The binder covers a mostly helical surface of the ATP-dependent Clp protease adaptor ClpS from a Bacteroidota bacterium, where aromatic side chains lie among acidic ones. It is a nanobody, with three binding loops (CDR1 to CDR3) on a supporting framework. Every structure and binding outcome here comes from computation rather than measurement.

Target sequence: MNEESGKKELSRQEKGNDDRGWSLILHNDDHHTFDFVIGSLMEVLDHSAEQAEQCAFIAHTKGKCLVKKGHRDALLHQQGELARKGLVVSMKS

Starting binder: QVQLQESGGGLVQAGGSLRLSCAASGSKSIFRAMGWYRQAPGKQREFVAISLISGHFEAGSVKGRFTISRDNAKNTVYLQMNSLEPEDTAVYYCNVERGTDQYWGQGTQVTVSA

Modelled complex:
């Protein structure tokens, strides 16, 4: 049951791939409208309206939402763009 | 100047239904986000439902009992409230958004008696 989930993190680290598998996480704040958040996700992340609306709703109700996966440098740029709009975004691998 | 006119509140017995309406005027374009919040005495205002262009979303506490809908031609959002419980008693506020701005109705009282 848990053996597949037990793939060694050491094997992952030894392969040294730190530019992929990153995630961009949007965090809820009580200061921005749905319309502003949705528009920001569509503009910066190229979300469809449906994706952006779902992500905004999830962030609002669950506190955070994974909004994009990808390579580190691309996500860092997009994190910067969203942060400049006042949104709270973080990255994780 | 955006103005919101709410209607449909009132007193209903538990298990009953109400339909809230909120018409937006003072704008020539539709709003992407139109929704409902509620506030019971002594509690913080809480999200109930929102109608977005591509989807409708209800808070988990009311999902399956409340349904939000909209009529863009009338610039109006509705909240169909079924299987009402005393815990749904609150002032219900209509909310619409445009960019960074929010507009609020004056609120309509919903009282659900046991």
């Amino acid at each position: 049951m848990n053996e597949e989930s037990g793939k060694k993190e050491l094997s992952r680290q030894e392969k040294g791939n730190d530019d992929r598998g990153w995630s961009l996480i949007l965090h809820n704040d009580d200061h921005h409208t749905f319309d502003f958040v949705i528009g920001s996700l569509m503009e910066v992340l190229d979300h469809s309206a449906e994706q952006a609306e779902q992500c905004a709703f999830i962030a609002h109700t669950k506190g955070k939402c994974l909004v994009k996966k990808g390579h580190r440098d691309a996500l860092l740029h997009q994190q910067g763009e969203l942060a400049r709009k006042g949104l709270v975004v973080s990255m994780k691998s | 100047q955006v103005q919101l006119q709410e209607s449909g509140g009132g007193l209903v017995q538990a298990g009953g239904s109400l339909r809230l309406s909120c018409a937006a005027s003072g704008s020539k374009s539709i709003f992407r986000a139109m929704g409902w919040y509620r506030q019971a005495p002594g509690k913080q205002r809480e999200f109930v439902a929102i109608s977005l262009i591509s989807g409708h979303f209800e808070a988990g506490s009311v999902k399956g009992r409340f349904t939000i809908s909209r009529d863009n031609a009338k610039n109006t959002v509705y909240l169909q409230m079924n299987s009402l419980e005393p815990e749904d008693t609150a002032v219900y506020y209509c909310n619409v958004e445009r960019g960074t701005d929010q507009y609020w109705g004056q609120g309509t009282q919903v009282t659900v008696s046991a």

Numbering runs sequentially along each chain, not by an antibody scheme. Each design edits binder residues in the best design so far and is compared with it.

## Design 1

In CDR1, R32 touches target I38 and forms a salt bridge with target D35; in CDR3, T100 rests on target F36. Should R32A with T100P leave binding intact, or change it?

Prediction: Change it, for the better, and both edits are kept. A32 still touches target D35, while P100 only grazes target T33 and F36. The salt bridge goes, as does a hydrogen bond from binder S54 to target E53, so the contacts do not explain the gain.

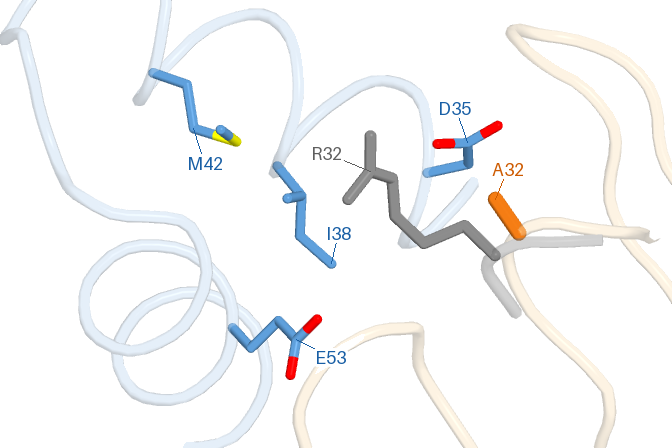
R32A near target D35, I38 and E53, with the old side chain gray, the new one orange and target residues blue. In every panel, a dashed line is a polar contact in that particular model; the discussion ignores those that don't recur across predictions.

## Design 2

I53 in CDR2 hydrogen-bonds to target E53 through its backbone. Does I53V cost anything in binding?

Prediction: No, it gains binding, and V53 is carried forward. The backbone bond persists, leaving no evident reason why the smaller side chain helps.

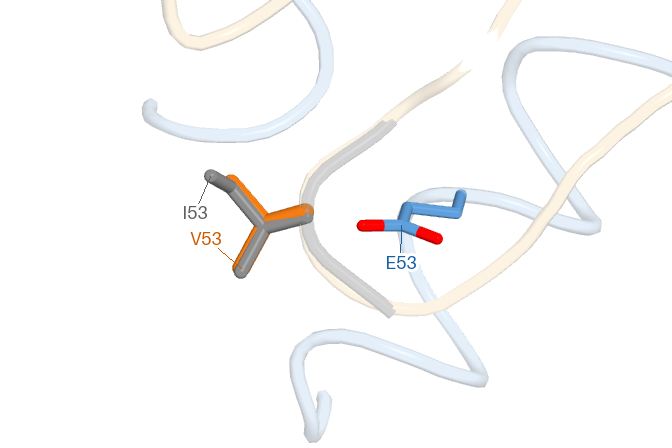
I53V beside target E53.

## Design 3

L52 in CDR2 lies against target I38 and E53. Is L52F bad news for binding?

Prediction: Yes, very bad news, so L52 stays. The ring also reaches target F34, but binder framework residue F47 loses target F34, H60 and T61. The extra bulk may shift how this design sits.

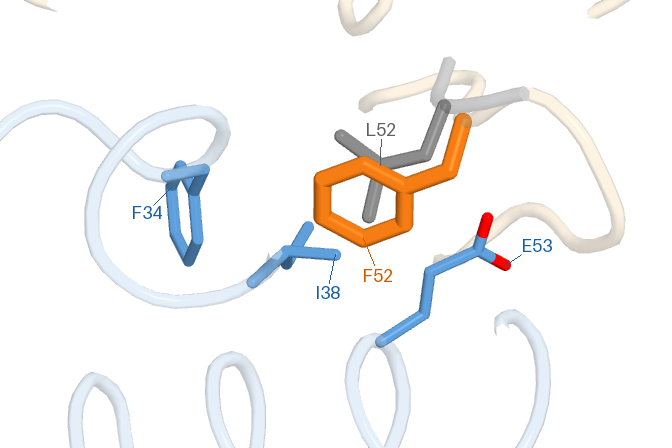
L52F among target F34, I38 and E53.

## Design 4

R98 in CDR3 only brushes target D35. Is R98N a good or bad idea for binding?

Prediction: A bad idea; binding drops, and R98 stays. N98 makes the same faint contact, so the cost may come from removing a positive charge near an acidic surface.

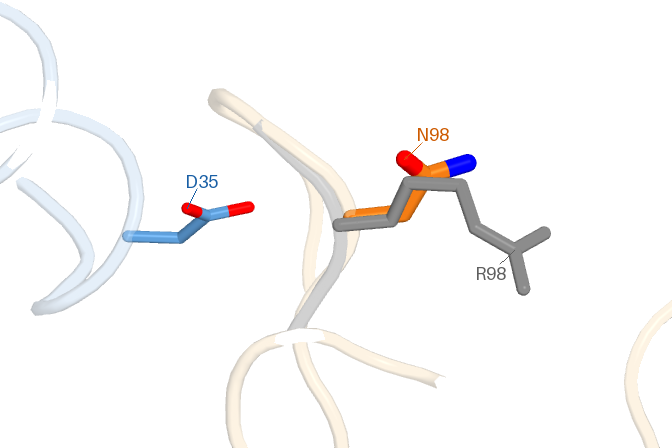
R98N beside target D35.

## Design 5

G55 in CDR2 makes a backbone hydrogen bond to target E53. Does G55S hurt binding?

Prediction: Yes, it hurts, and the edit is dropped. Serine adds a hydrogen bond to target E53, while binder F47 loses target T61. The new bond may not repay the cost of stripping water from polar groups.

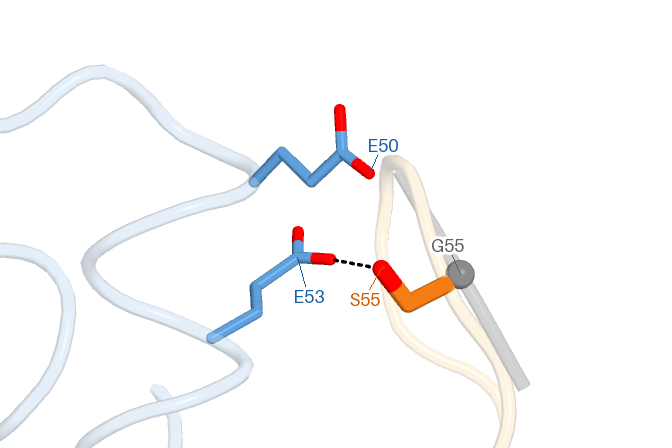
G55S near target E50 and E53.

## Design 6

A33 in CDR1 has no lasting contact with the target. Should A33T preserve binding, or change it?

Prediction: Change it, much for the worse, so A33 stays. The threonine hydrogen-bonds to target D35, but binder A32 loses its contact there. A branched side chain may crowd this spot.

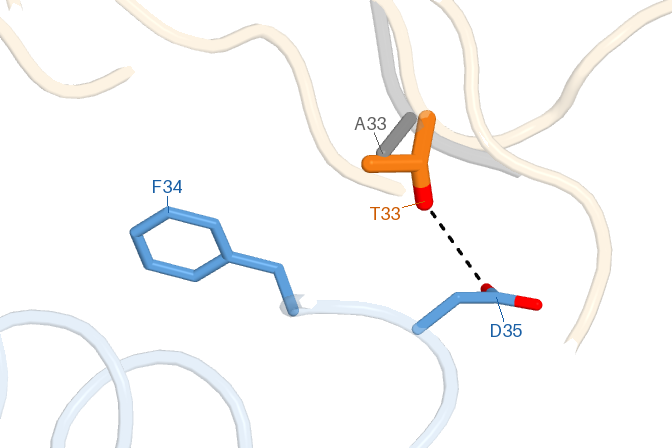
A33T near target F34 and D35.

## Design 7

The backbone of G55 bonds to target E53, and that of G99 in CDR3 to target T33 and D35. Does G55D with G99R cost any binding?

Prediction: Yes, a great deal, and neither is kept. No reliable binding arrangement emerges. Aspartate might repel target E53, or arginine might not fit in glycine's place, but the effects cannot be separated.

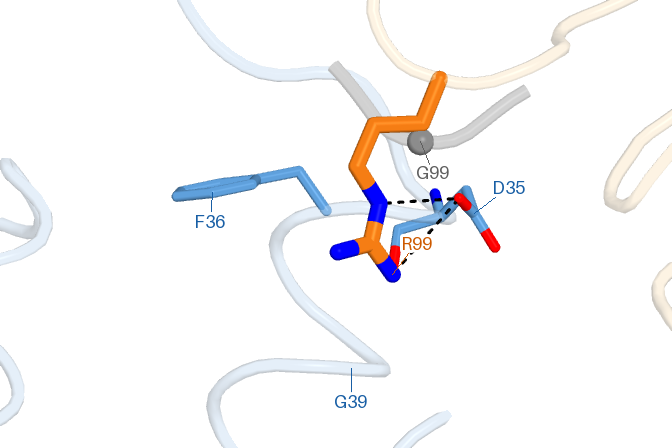
G99R near target D35, F36 and G39.

## Design 8

In CDR2, I50 touches target F34, and binder F57 lies against target E53, Q54 and F57. Is I50K with F57W bad news for binding?

Prediction: Yes, very bad news, and both are discarded. The binder's placement becomes uncertain. Burying a charge against target F34 or enlarging the binder's ring could each be responsible.

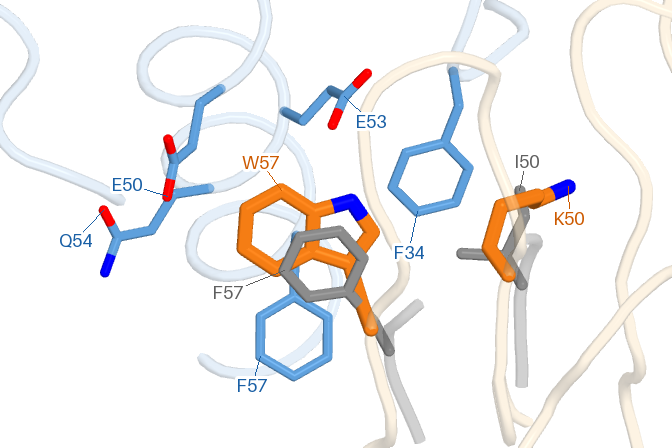
I50K and F57W near target F34, E53, Q54 and F57.

## Design 9

Binder F57 spans target E53, Q54 and F57. Is F57R alone a good or bad idea?

Prediction: A bad idea; binding drops sharply, and phenylalanine stays. The model finds no convincing complex. Despite the nearby acids, a positive charge apparently cannot replace the ring's packing.

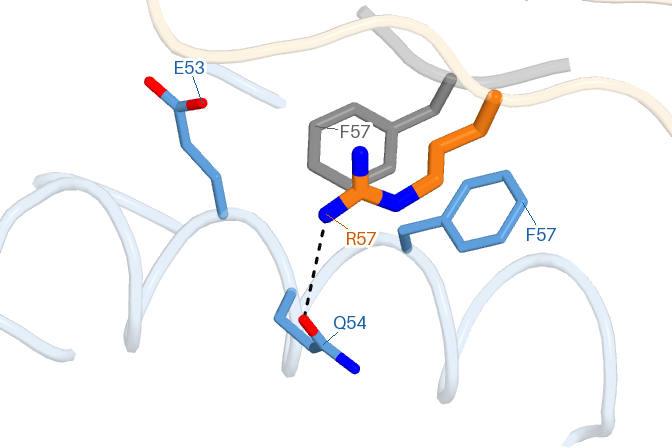
F57R beside target E53, Q54 and F57.

## Design 10

I30 in CDR1 makes no stable target contact, and S54 in CDR2 bonds to target E53 through its backbone. Does I30K with S54A hurt binding?

Prediction: No, it helps, and both edits are kept. A54 retains the bond and nestles against target A49 and E50, while K30 has no stable contact. The added packing, lysine's distant attraction to an acidic surface, or both may contribute.

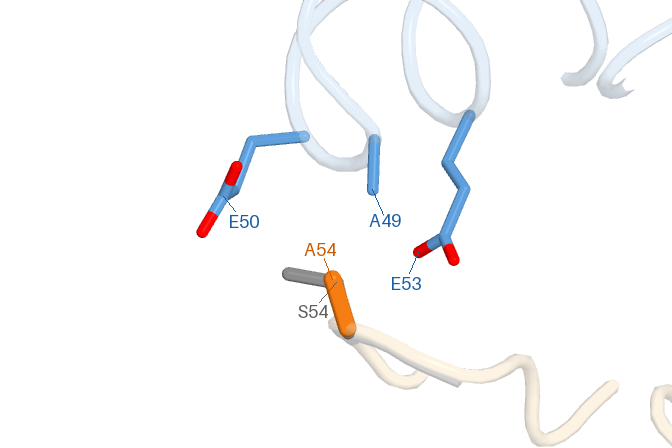
S54A beside target A49, E50 and E53.

## Design 11

Binder A32 touches target D35, and binder L52 touches target I38 and E53. Should A32I with L52I leave binding intact, or change it?

Prediction: Change it, greatly for the worse, so neither is kept. The binder has no dependable position. Isoleucine branches close to the backbone and could crowd either site.

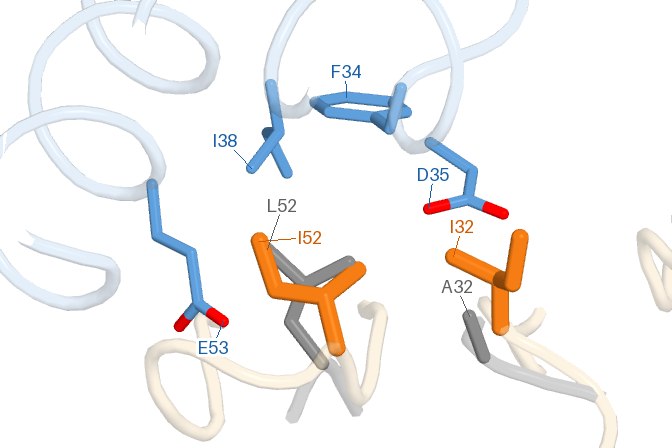
A32I and L52I laid onto the earlier design's pose, near target F34, D35, I38 and E53.

## Design 12

In CDR2, I50 rests on target F34, and E58 grazes target F57. Does I50W with E58I cost anything in binding?

Prediction: Yes, much is lost, and both edits are dropped. The modelled complex is unreliable. Tryptophan may be too large beside target F34, though E58I could share the blame.

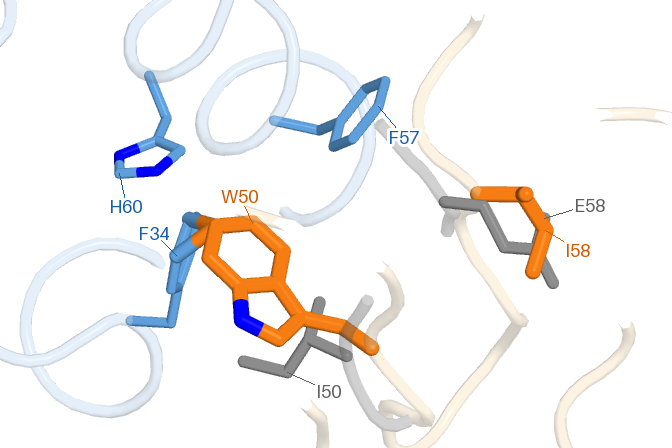
I50W and E58I near target F34, F57 and H60.

## Design 13

E97 in CDR3 lies against target T33 and F34 and hydrogen-bonds to the backbone of target F34 and D35. Is E97W bad news for binding?

Prediction: Yes, very bad news, so E97 stays. No trustworthy pose results. Glutamate probably caps the backbone NH groups exposed at the start of a target helix, which tryptophan cannot do.

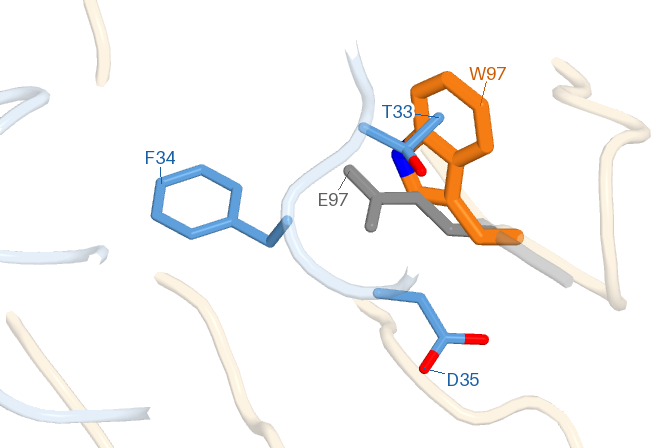
E97W laid onto the earlier design's pose, near target T33, F34 and D35.

## Design 14

Binder G55 meets target E53 through its backbone alone. Is G55L a good or bad idea?

Prediction: Neither; binding holds about steady, and G55 stays. Leucine keeps the bond and reaches target E50 and Q54, while binder F47 loses target F34 and T61. There seems to be room for a side chain, with gains and losses perhaps cancelling.

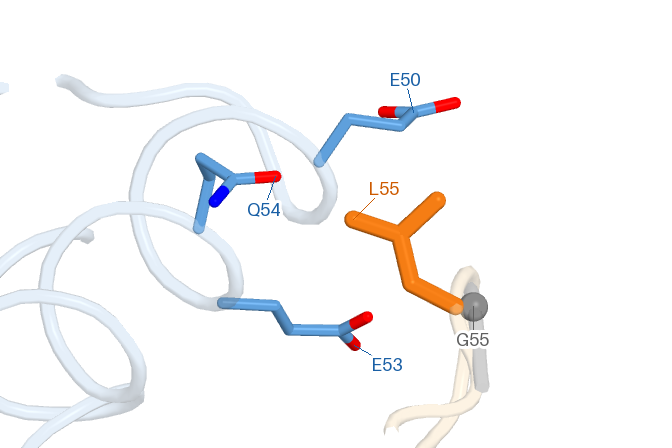
G55L beside target E50, E53 and Q54.

## Design 15

Binder E97 touches target T33 and F34 and bonds to the target backbone at F34 and D35. Does E97D hurt binding?

Prediction: Yes, badly, and the edit is dropped. Aspartate keeps only the target T33 contact and the bond to target F34. Binder F47 also loses target F34, and binder A54 loses target A49. With charge unchanged, shorter reach is the likely cause.

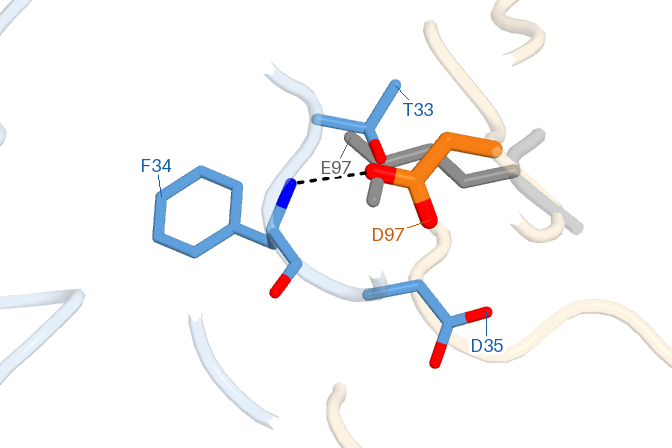
E97D beside target T33, F34 and D35.

## Design 16

Binder E97 and G99 both hydrogen-bond to the target stretch from T33 to D35. Should E97T with G99A preserve binding, or change it?

Prediction: Change it, far for the worse, so neither is kept. The binder cannot be placed with confidence. Losing glutamate's reach could suffice, although alanine may add crowding.

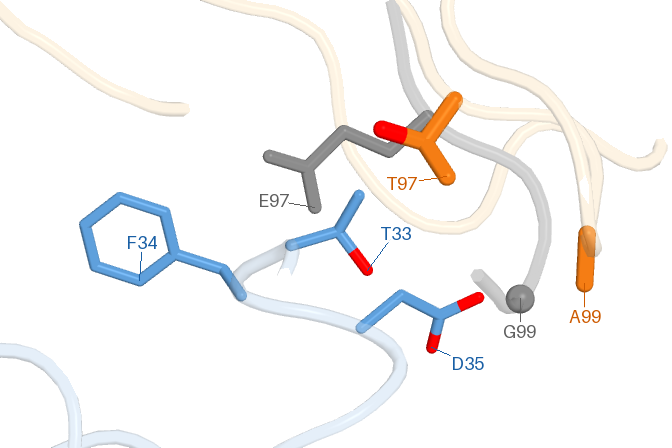
E97T and G99A laid onto the earlier design's pose, near target T33, F34 and D35.

## Design 17

Binder L52 contacts target I38 and E53, while binder E58 skims target F57. Does L52F with E58Y cost any binding?

Prediction: No real cost; binding holds, but the best design so far is unchanged. F52 adds target F34, Y58 skims target F57, and binder G99 gains a backbone bond with target F36. Binder F47 loses the same contacts as in design 3, so those losses alone cannot explain that result. E58Y, or the I30K and S54A edits adopted since, may compensate.

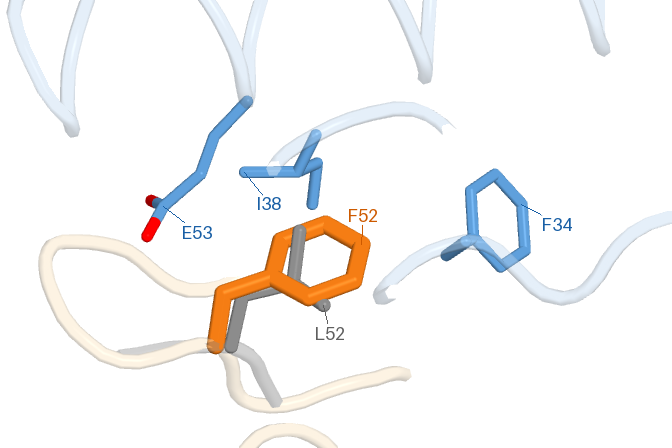
L52F near target F34, I38 and E53.

## Design 18

Binder L52 sits against target I38 and E53, and binder R98 brushes target D35. Is L52M with R98Q bad news for binding?

Prediction: Yes, it is bad news, and both are dropped. M52 adds target F34, and Q98 still brushes target D35. Lost positive charge would fit design 4, but methionine may also play a part.

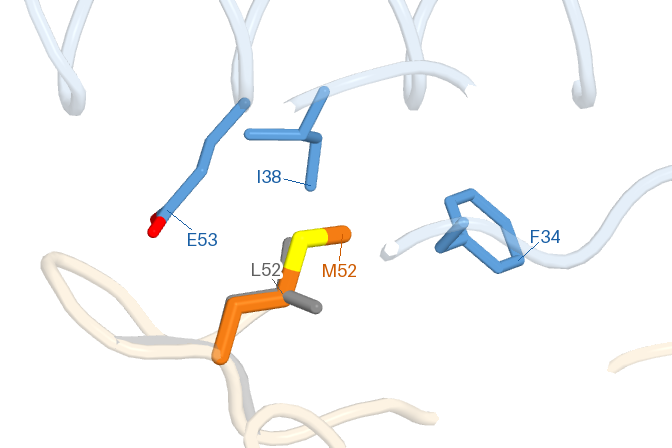
L52M among target F34, I38 and E53.

## Design 19

D101 in CDR3 makes only glancing contact with target T33. Is D101P a good or bad idea?

Prediction: A bad idea; binding falls steeply, and D101 stays. Proline has no lasting target contact, and binder G99 loses its bond to target T33, although binder L52 gains target F34. Proline's rigid backbone may distort the loop.

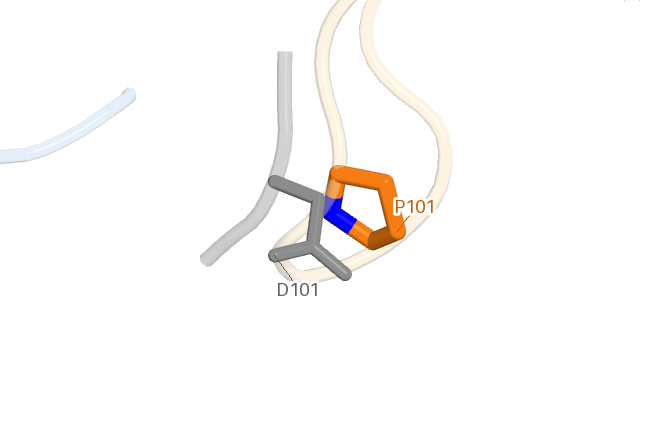
D101P, with no target residue close enough to be drawn.

## What the target favors

Design 10 is the best overall. It carries I30K, R32A, I53V, S54A and T100P, and is predicted to bind far better than the starting binder.

Final sequence: QVQLQESGGGLVQAGGSLRLSCAASGSKSKFAAMGWYRQAPGKQREFVAISLVAGHFEAGSVKGRFTISRDNAKNTVYLQMNSLEPEDTAVYYCNVERGPDQYWGQGTQVTVSA

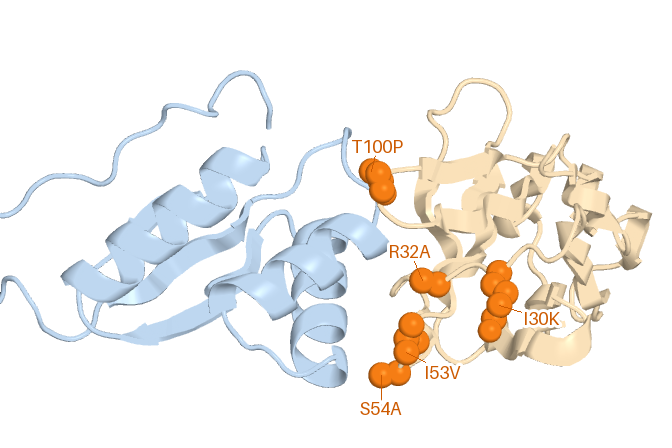
The final complex, with the target pale blue, the binder pale orange and side chains that differ from the start as orange spheres.

The predictions favor two polar anchors. In CDR3, glutamate at 97 reaches the backbone of target F34 and D35, while glycine at 99 bonds to target T33 and D35. In CDR2, the backbone of positions 53 to 55 holds target E53, with valine, alanine and glycine the best combination tried.

Around these anchors, the models favor hydrophobic packing: binder F47 against target F34, F57, H60 and T61, binder I50 against target F34, binder L52 against target I38, and binder F57 against target E53, Q54 and F57. Alanines at binder 32 and 33 and arginine at 98 complete the preferred set.

The predictions argue against shortening or replacing binder E97, and against arginine at 57, threonine at 33, serine at 55 or proline at 101. Phenylalanine at 52 is risky and depends on the other edits present. Charge or bulk at 50 also looks unfavorable, though it appears only in paired edits.